Substitutions in a nanobody against a bacterial DinB-like protein

The surface that the starting nanobody covered on its target, a bacterial DinB-like domain-containing protein, combined a largely hydrophobic patch of helix and loop with a short strand bearing an aspartate. All structures and binding effects here were computed rather than measured, and they may be mistaken.

Target sequence: MQRTLLLDMLAQNELTCSFALNRITAENSRLRLTETSASVGFIYRHLAETMLLFGTFFGIPTNVQNTTMGRTDEGAVYDLAESHQLLADGYAQFRKLVETTPDDAWLQPIDTPFFGTVSWGRLFGHVLFHNAHHTGQIAMALAHGTELR

Starting nanobody: DVQLVESGGGLVHPGGSLRLSCAASGRTFSIAVMGWFRQAPGKDREFVAAIDWNNGFPYYADSVQGRFTISRDNDKNSVYLQMNSLKPEDTAVYYCAAIENPPRVREPEYYNYWGRGTQVTVSS

Folding the sequences together gives this model.
């Protein structure tokens, strides 16, 4: 039962996020909602990197380098195709995680450096909320942002 | 097999600092997390700090948060524990440990490999 619910939630998260993420271009990735906020490109890389990095708490290794979590946007330019690939990898690994995890594991404890010890399901939920949160920031920057330099 | 060798222990006054080192050798490619536990006389081993080998994120026990800093050097297969503002209650044998598979990084029974330990004594 939990497997089906979590797969549906992950699929809806991917679909809902795609409405804004699919509108990103190399050109509009430079938009910022305010002078002090991060660019669309930085937020998108952060969303994708974080998804893969959080997979490691579940025991899923990754080669991704953290360039955004806990960091300020200093003007780095991120290759859009690479960010798309990282996001696809993130959804694929969490889909596989749900498919291979016994239903009773989702209430079990998992240690995190940020939230202490929480349940597997709570950490999975954070990943979904994090994706949606940053997609909302991207949508606002695409709609109302400017290039600031 | 993985072998872990600690160094850097010793005697310090309260408020002092020490830096512990742990070098790993052998089949180190299988390590996911390296960390530190400590055991005071008559007590169980308790979690101190750990660092994820892949992403570099640190874990800390509440009792050491803000005073201790864990770091890693992947080229040397080593982790370091910088211990500042030491208190008498930090007195213990400190063990380096490594785990192949999370998710229970704070629990000693999940760790696959252990060092022999190094004594840290904080005394007036």

Residues are numbered sequentially along each chain, without an antibody numbering scheme. The binder's CDR2 lay over the helix carrying target L53, T56 and F57 and the loop from T112 to F114, while its CDR3 ran along the strand from P109 to D111. Both chains began with an F57. Each candidate was made from the best design so far, and substitutions always refer to the binder.

Candidate 1. N55K+F57G changed two CDR2 residues. N55 had hydrogen-bonded to target T56, and binder F57 had nestled against target L53, F57, M69, P113 and F114. The variant's predicted binding fell far below that of the starting design. No reliable pose emerged. Glycine probably left the hydrophobic patch uncovered, although the lysine may have shared the blame.

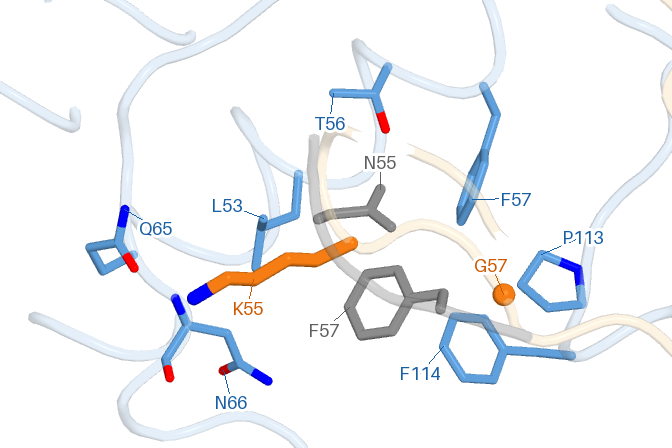
N55K+F57G laid onto the earlier pose near target L53, T56, F57 and F114, with old side chains gray, new ones orange and target residues blue. Dashes in these pictures mark polar contacts in a single prediction; only those that persist from model to model count as bonds in the text.

Candidate 2. R104M replaced a CDR3 arginine that rested on target P109 and formed a salt bridge with target D111. Relative to the starting design, it made the nanobody a poorer predicted binder. Its placement became uncertain. Methionine is long and flexible but uncharged, so the missing salt bridge was the likely cost.

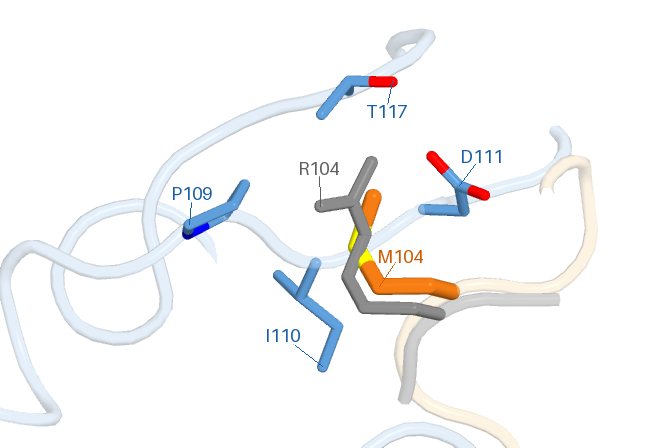
R104M beside target P109, I110 and D111.

Candidate 3. Y59L altered the CDR2 tyrosine lying against target D111, T112 and P113. Modelled engagement of the target waned sharply. The complex could not be modelled with confidence. Aromatic rings sit well against proline, and leucine, though hydrophobic, presumably could not stand in for that broad, flat face.

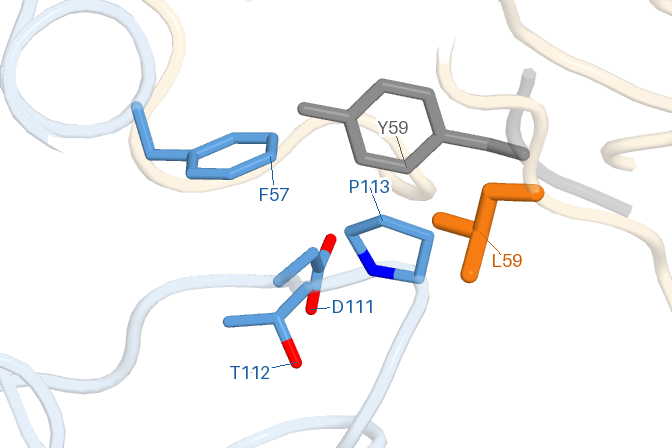
Y59L beside target D111, T112 and P113.

Candidate 4. F57S+R104V changed both the ring on the hydrophobic patch and the arginine paired with target D111. There was reason to expect much weaker binding. No dependable pose was found. The drop exceeded that of R104M, which suggested an added cost from the small, polar serine, but valine had not been tested alone.

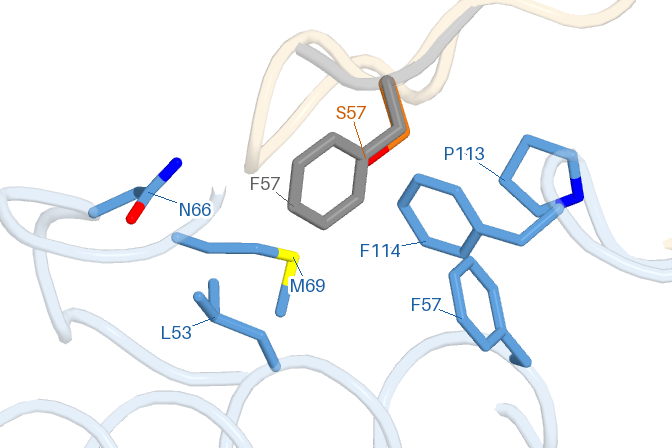
F57S laid onto the earlier pose near target L53, F57, M69, P113 and F114.

Candidate 5. Y59K returned to the tyrosine beside target D111, T112 and P113. The predicted consequence was that binding worsened greatly. The binder had no clear position on the target. Lysine might in principle pair with the aspartate, but its charge apparently did not compensate for the ring.

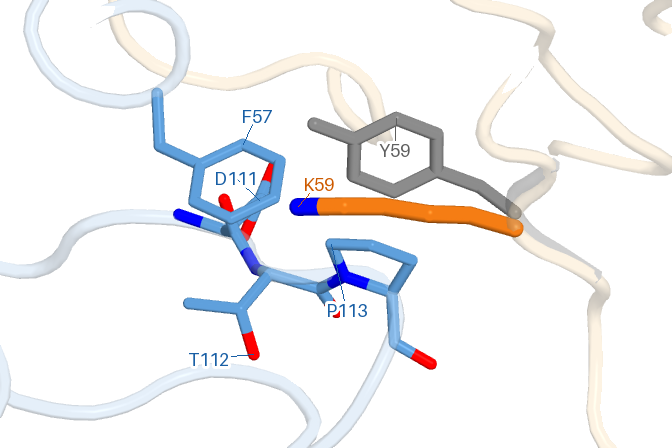
Y59K laid onto the earlier pose near target D111, T112 and P113.

Candidate 6. P103G removed a CDR3 proline that touched target I110 and W120 and shared a main-chain hydrogen bond with target D111. The computed association was about as strong as in the starting design, which was retained. Glycine kept the hydrogen bond and gave up the packing, suggesting that the proline ring had contributed little.

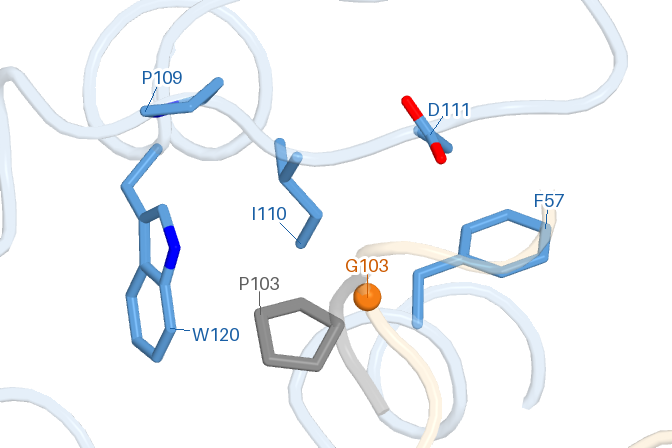
P103G near target I110, D111 and W120.

Candidate 7. P102S changed the neighboring proline, which leaned on target G59. The variant was predicted to underperform the starting design. With the pose unresolved, the cause was unclear, though a short polar side chain may have offered too little to replace the proline's contact.

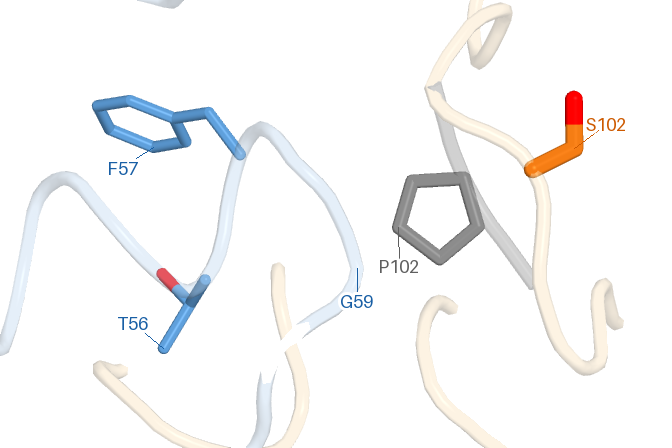
P102S near target T56, F57 and G59.

Candidate 8. N55H+R104H put histidines in place of the residues bonded to target T56 and D111. Relative to the starting design, the pair gave a poorer computed binder. No trustworthy contacts could be assigned. Histidine is shorter than arginine and mostly neutral, so a lost salt bridge could account for the result, leaving the effect of N55H unknown.

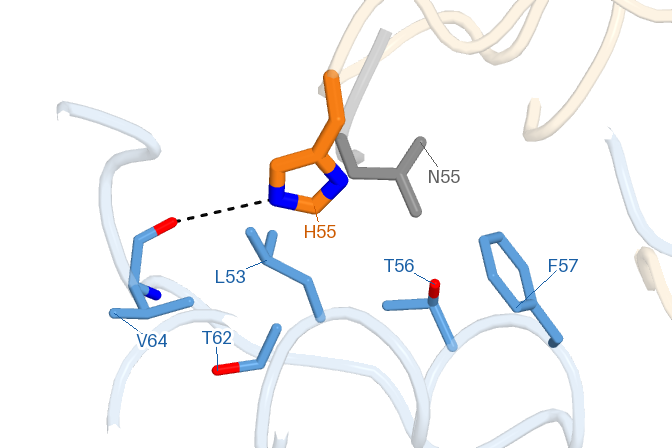
N55H near target L53, T56, F57 and T62.

Candidate 9. Y59R+P102T replaced the tyrosine against target P113 and the proline against target G59. Predicted engagement of the target dropped steeply. The model settled on no convincing arrangement. Other substitutions at both positions had already been costly, so either change could have contributed.

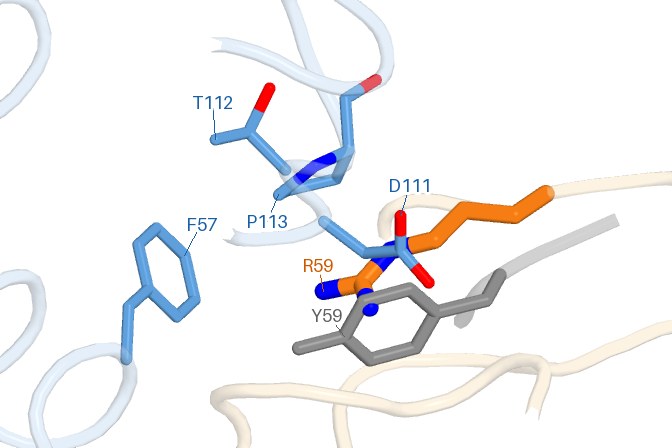
Y59R beside target D111, T112 and P113.

Candidate 10. P58V changed a CDR2 proline that only grazed target P113. There was reason to expect stronger binding, and this became the best design so far. Valine made the same marginal contact, so the contacts did not explain the gain. It may have let the backbone seat the flanking binder residues, F57 and Y59, more comfortably.

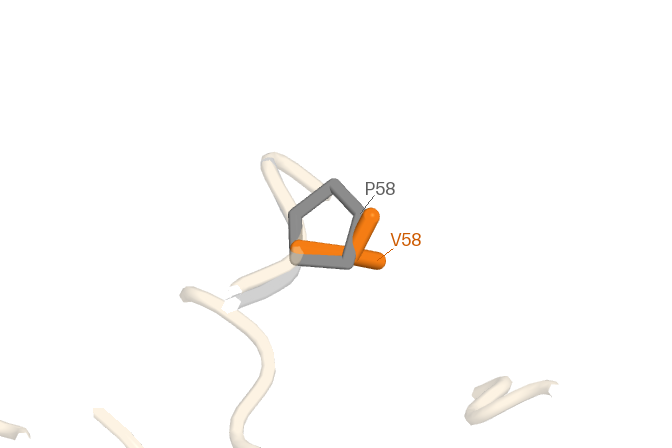
P58V, with no target residue close enough to be drawn.

Candidate 11. P103Y+E107R, added to P58V, changed the proline against target I110 and W120 and a CDR3 glutamate that brushed target D111. In the prediction, binding improved, and both substitutions were carried forward. Y103 lay against target F58 and W120 and kept the main-chain bond to D111, while R107 remained peripheral. Aromatic packing may have helped, as may a positive charge replacing a negative one near the aspartate, but the two were not separated.

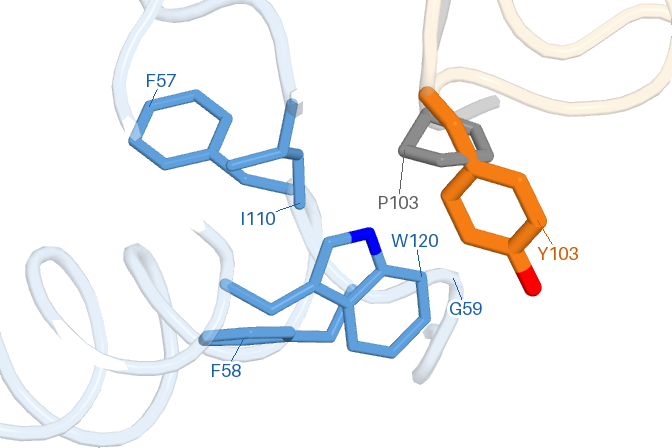
P103Y near target F58, I110 and W120.

Candidate 12. F57W+P102R changed the ring on the hydrophobic patch and the proline that now touched target F57 and G59. The modelled association was stronger than in the best design so far, and both were kept. W57 covered the same target residues with a larger ring, and R102 lay along target T56 and F57, hydrogen-bonding to T56. Binder N55 switched its hydrogen bond from T56 to target N66, and Y103 reached target G59. Meanwhile Y103 lost its main-chain bond to target D111, and R106 its bond to the backbone of target T112. Fuller coverage of the helix plausibly outweighed those losses, though neither substitution could be credited alone.

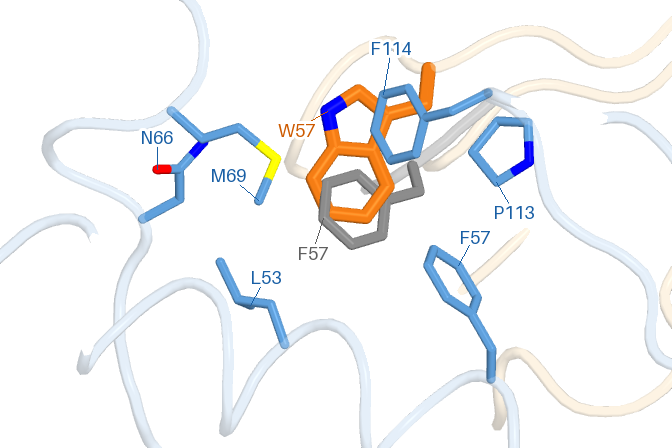
F57W against target L53, F57, M69, P113 and F114.

Candidate 13. V58R replaced the valine at the fringe of target P113. The variant's computed binding fell short of the best design so far. Arginine was just as marginal there, and binder R106 even gained a hydrogen bond to target T117. The contacts did not account for the decline.

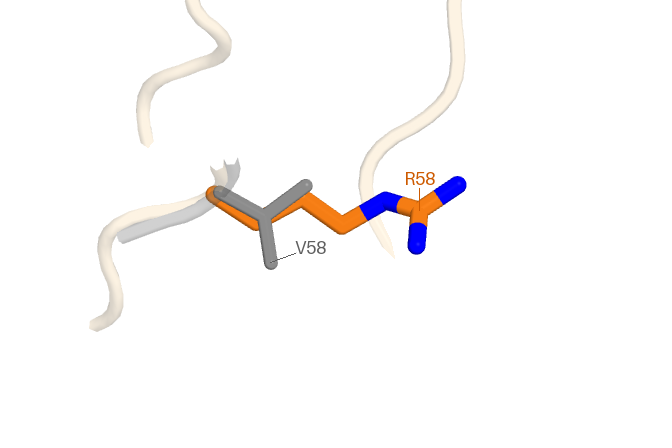
V58R, with no target residue near enough to show.

Candidate 14. N54Q+V58R paired that substitution with another in CDR2. N54 had initially hydrogen-bonded to the backbone of target T62 but no longer made a consistent contact. Relative to the best design so far, this was a far poorer predicted binder. Q54 found no lasting partner and R58 stayed peripheral, while R102 lost its hydrogen bond to target T56 and Y103 its contact with target G59. Since V58R alone had cost less, the longer glutamine probably added an indirect disturbance.

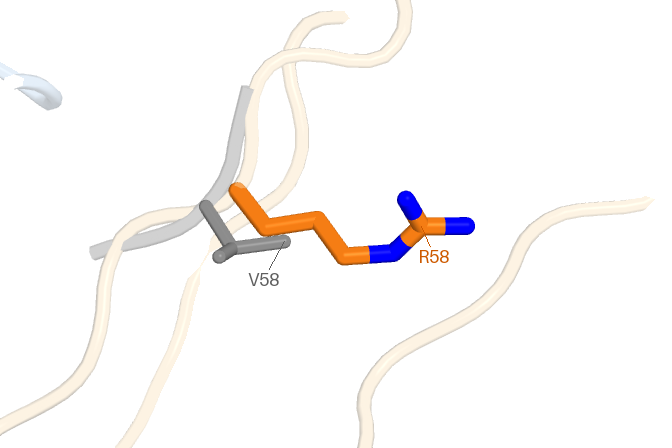
V58R in the double variant, with no target residue within drawing range.

Candidate 15. G56D added an acidic side chain at a CDR2 position with no regular target contact. Modelled engagement persisted essentially unchanged, and the substitution was not adopted. The aspartate also stayed clear of the target, which probably explained the tolerance.

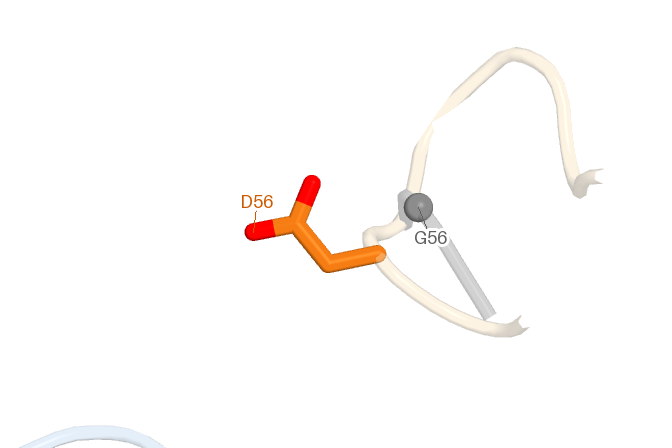
G56D, with no target residue close enough to appear.

Candidate 16. V58I+Y59D changed the valine bordering target P113 and the tyrosine now resting on target T112 and P113. There was reason to expect far weaker binding. The pose could no longer be trusted. Isoleucine was not tested alone, but Y59D was the likelier cause, since it removed the ring and put a negative charge near target D111.

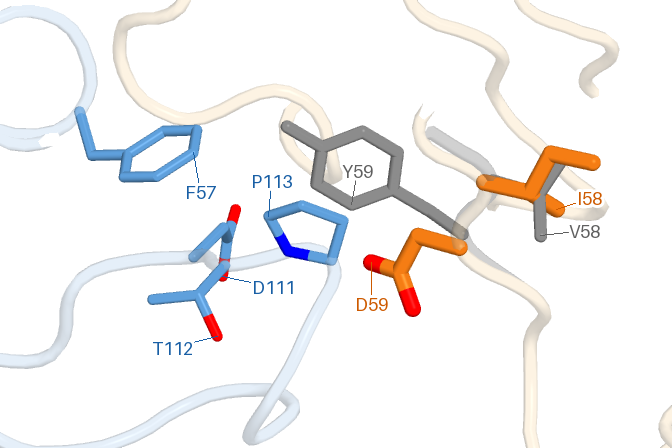
V58I+Y59D laid onto the earlier pose near target D111, T112 and P113.

Candidate 17. V33A shortened a CDR1 residue that had no persistent contact with the target. The computed effect was that binding worsened. Alanine made no steady contact either, yet binder N55 lost its bond to target N66. Binder Y103 gained contact with target F57 and hydrogen bonds to the backbones of target F58 and D111. These shifts did not explain the decline, though they hinted that valine supported the binding loops.

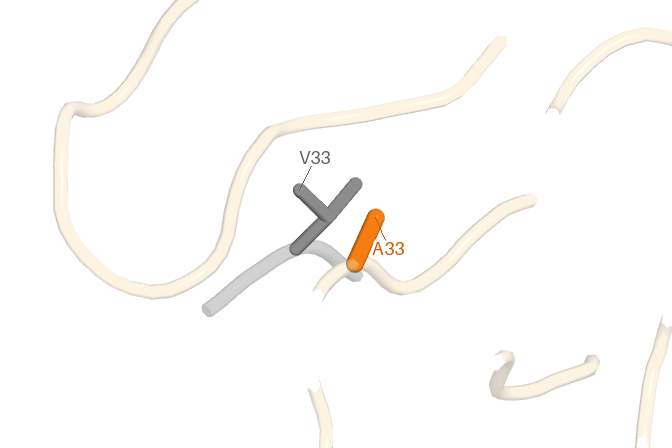
V33A, with no target residue near enough to be drawn.

The best design overall was candidate 12, carrying F57W+P58V+P102R+P103Y+E107R. It was predicted to bind far better than the starting nanobody, with a confidently modelled interface.

Final nanobody: DVQLVESGGGLVHPGGSLRLSCAASGRTFSIAVMGWFRQAPGKDREFVAAIDWNNGWVYYADSVQGRFTISRDNDKNSVYLQMNSLKPEDTAVYYCAAIENRYRVRRPEYYNYWGRGTQVTVSS

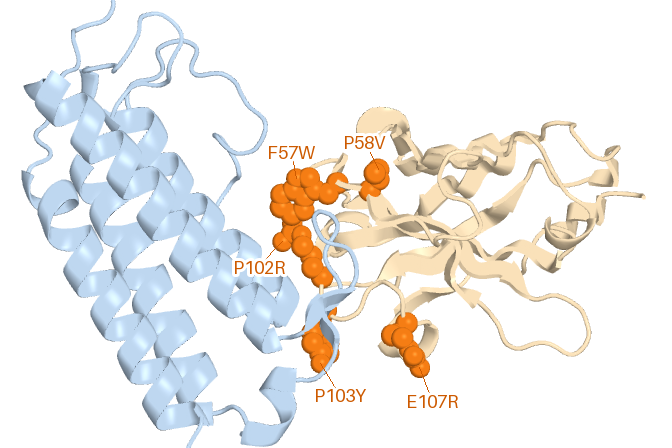
The whole final complex, with the target pale blue, the binder pale orange and the side chains that differ from the start as orange spheres.

For this target, the predictions favored a large aromatic at binder position 57, covering target L53, F57, M69, P113 and F114, and tyrosine at 59 against target T112 and P113. They favored arginine at 104 for the salt bridge to target D111, which the backbones of binder V105 and R106 also held. Arginine at 102, reaching target T56, and tyrosine at 103, against target F58 and W120, belonged to the best design, although each arrived with a second substitution. At the margins, valine was preferred at 33 and 58, asparagine at 54, and position 56 tolerated aspartate.

The predictions argued against small residues at 57, aliphatic or charged replacements at 59, loss of the positive charge at 104, serine at 102 and arginine at 58. Overall, they favored aromatic cover on the target's hydrophobic surface and a firm polar grip on its D111.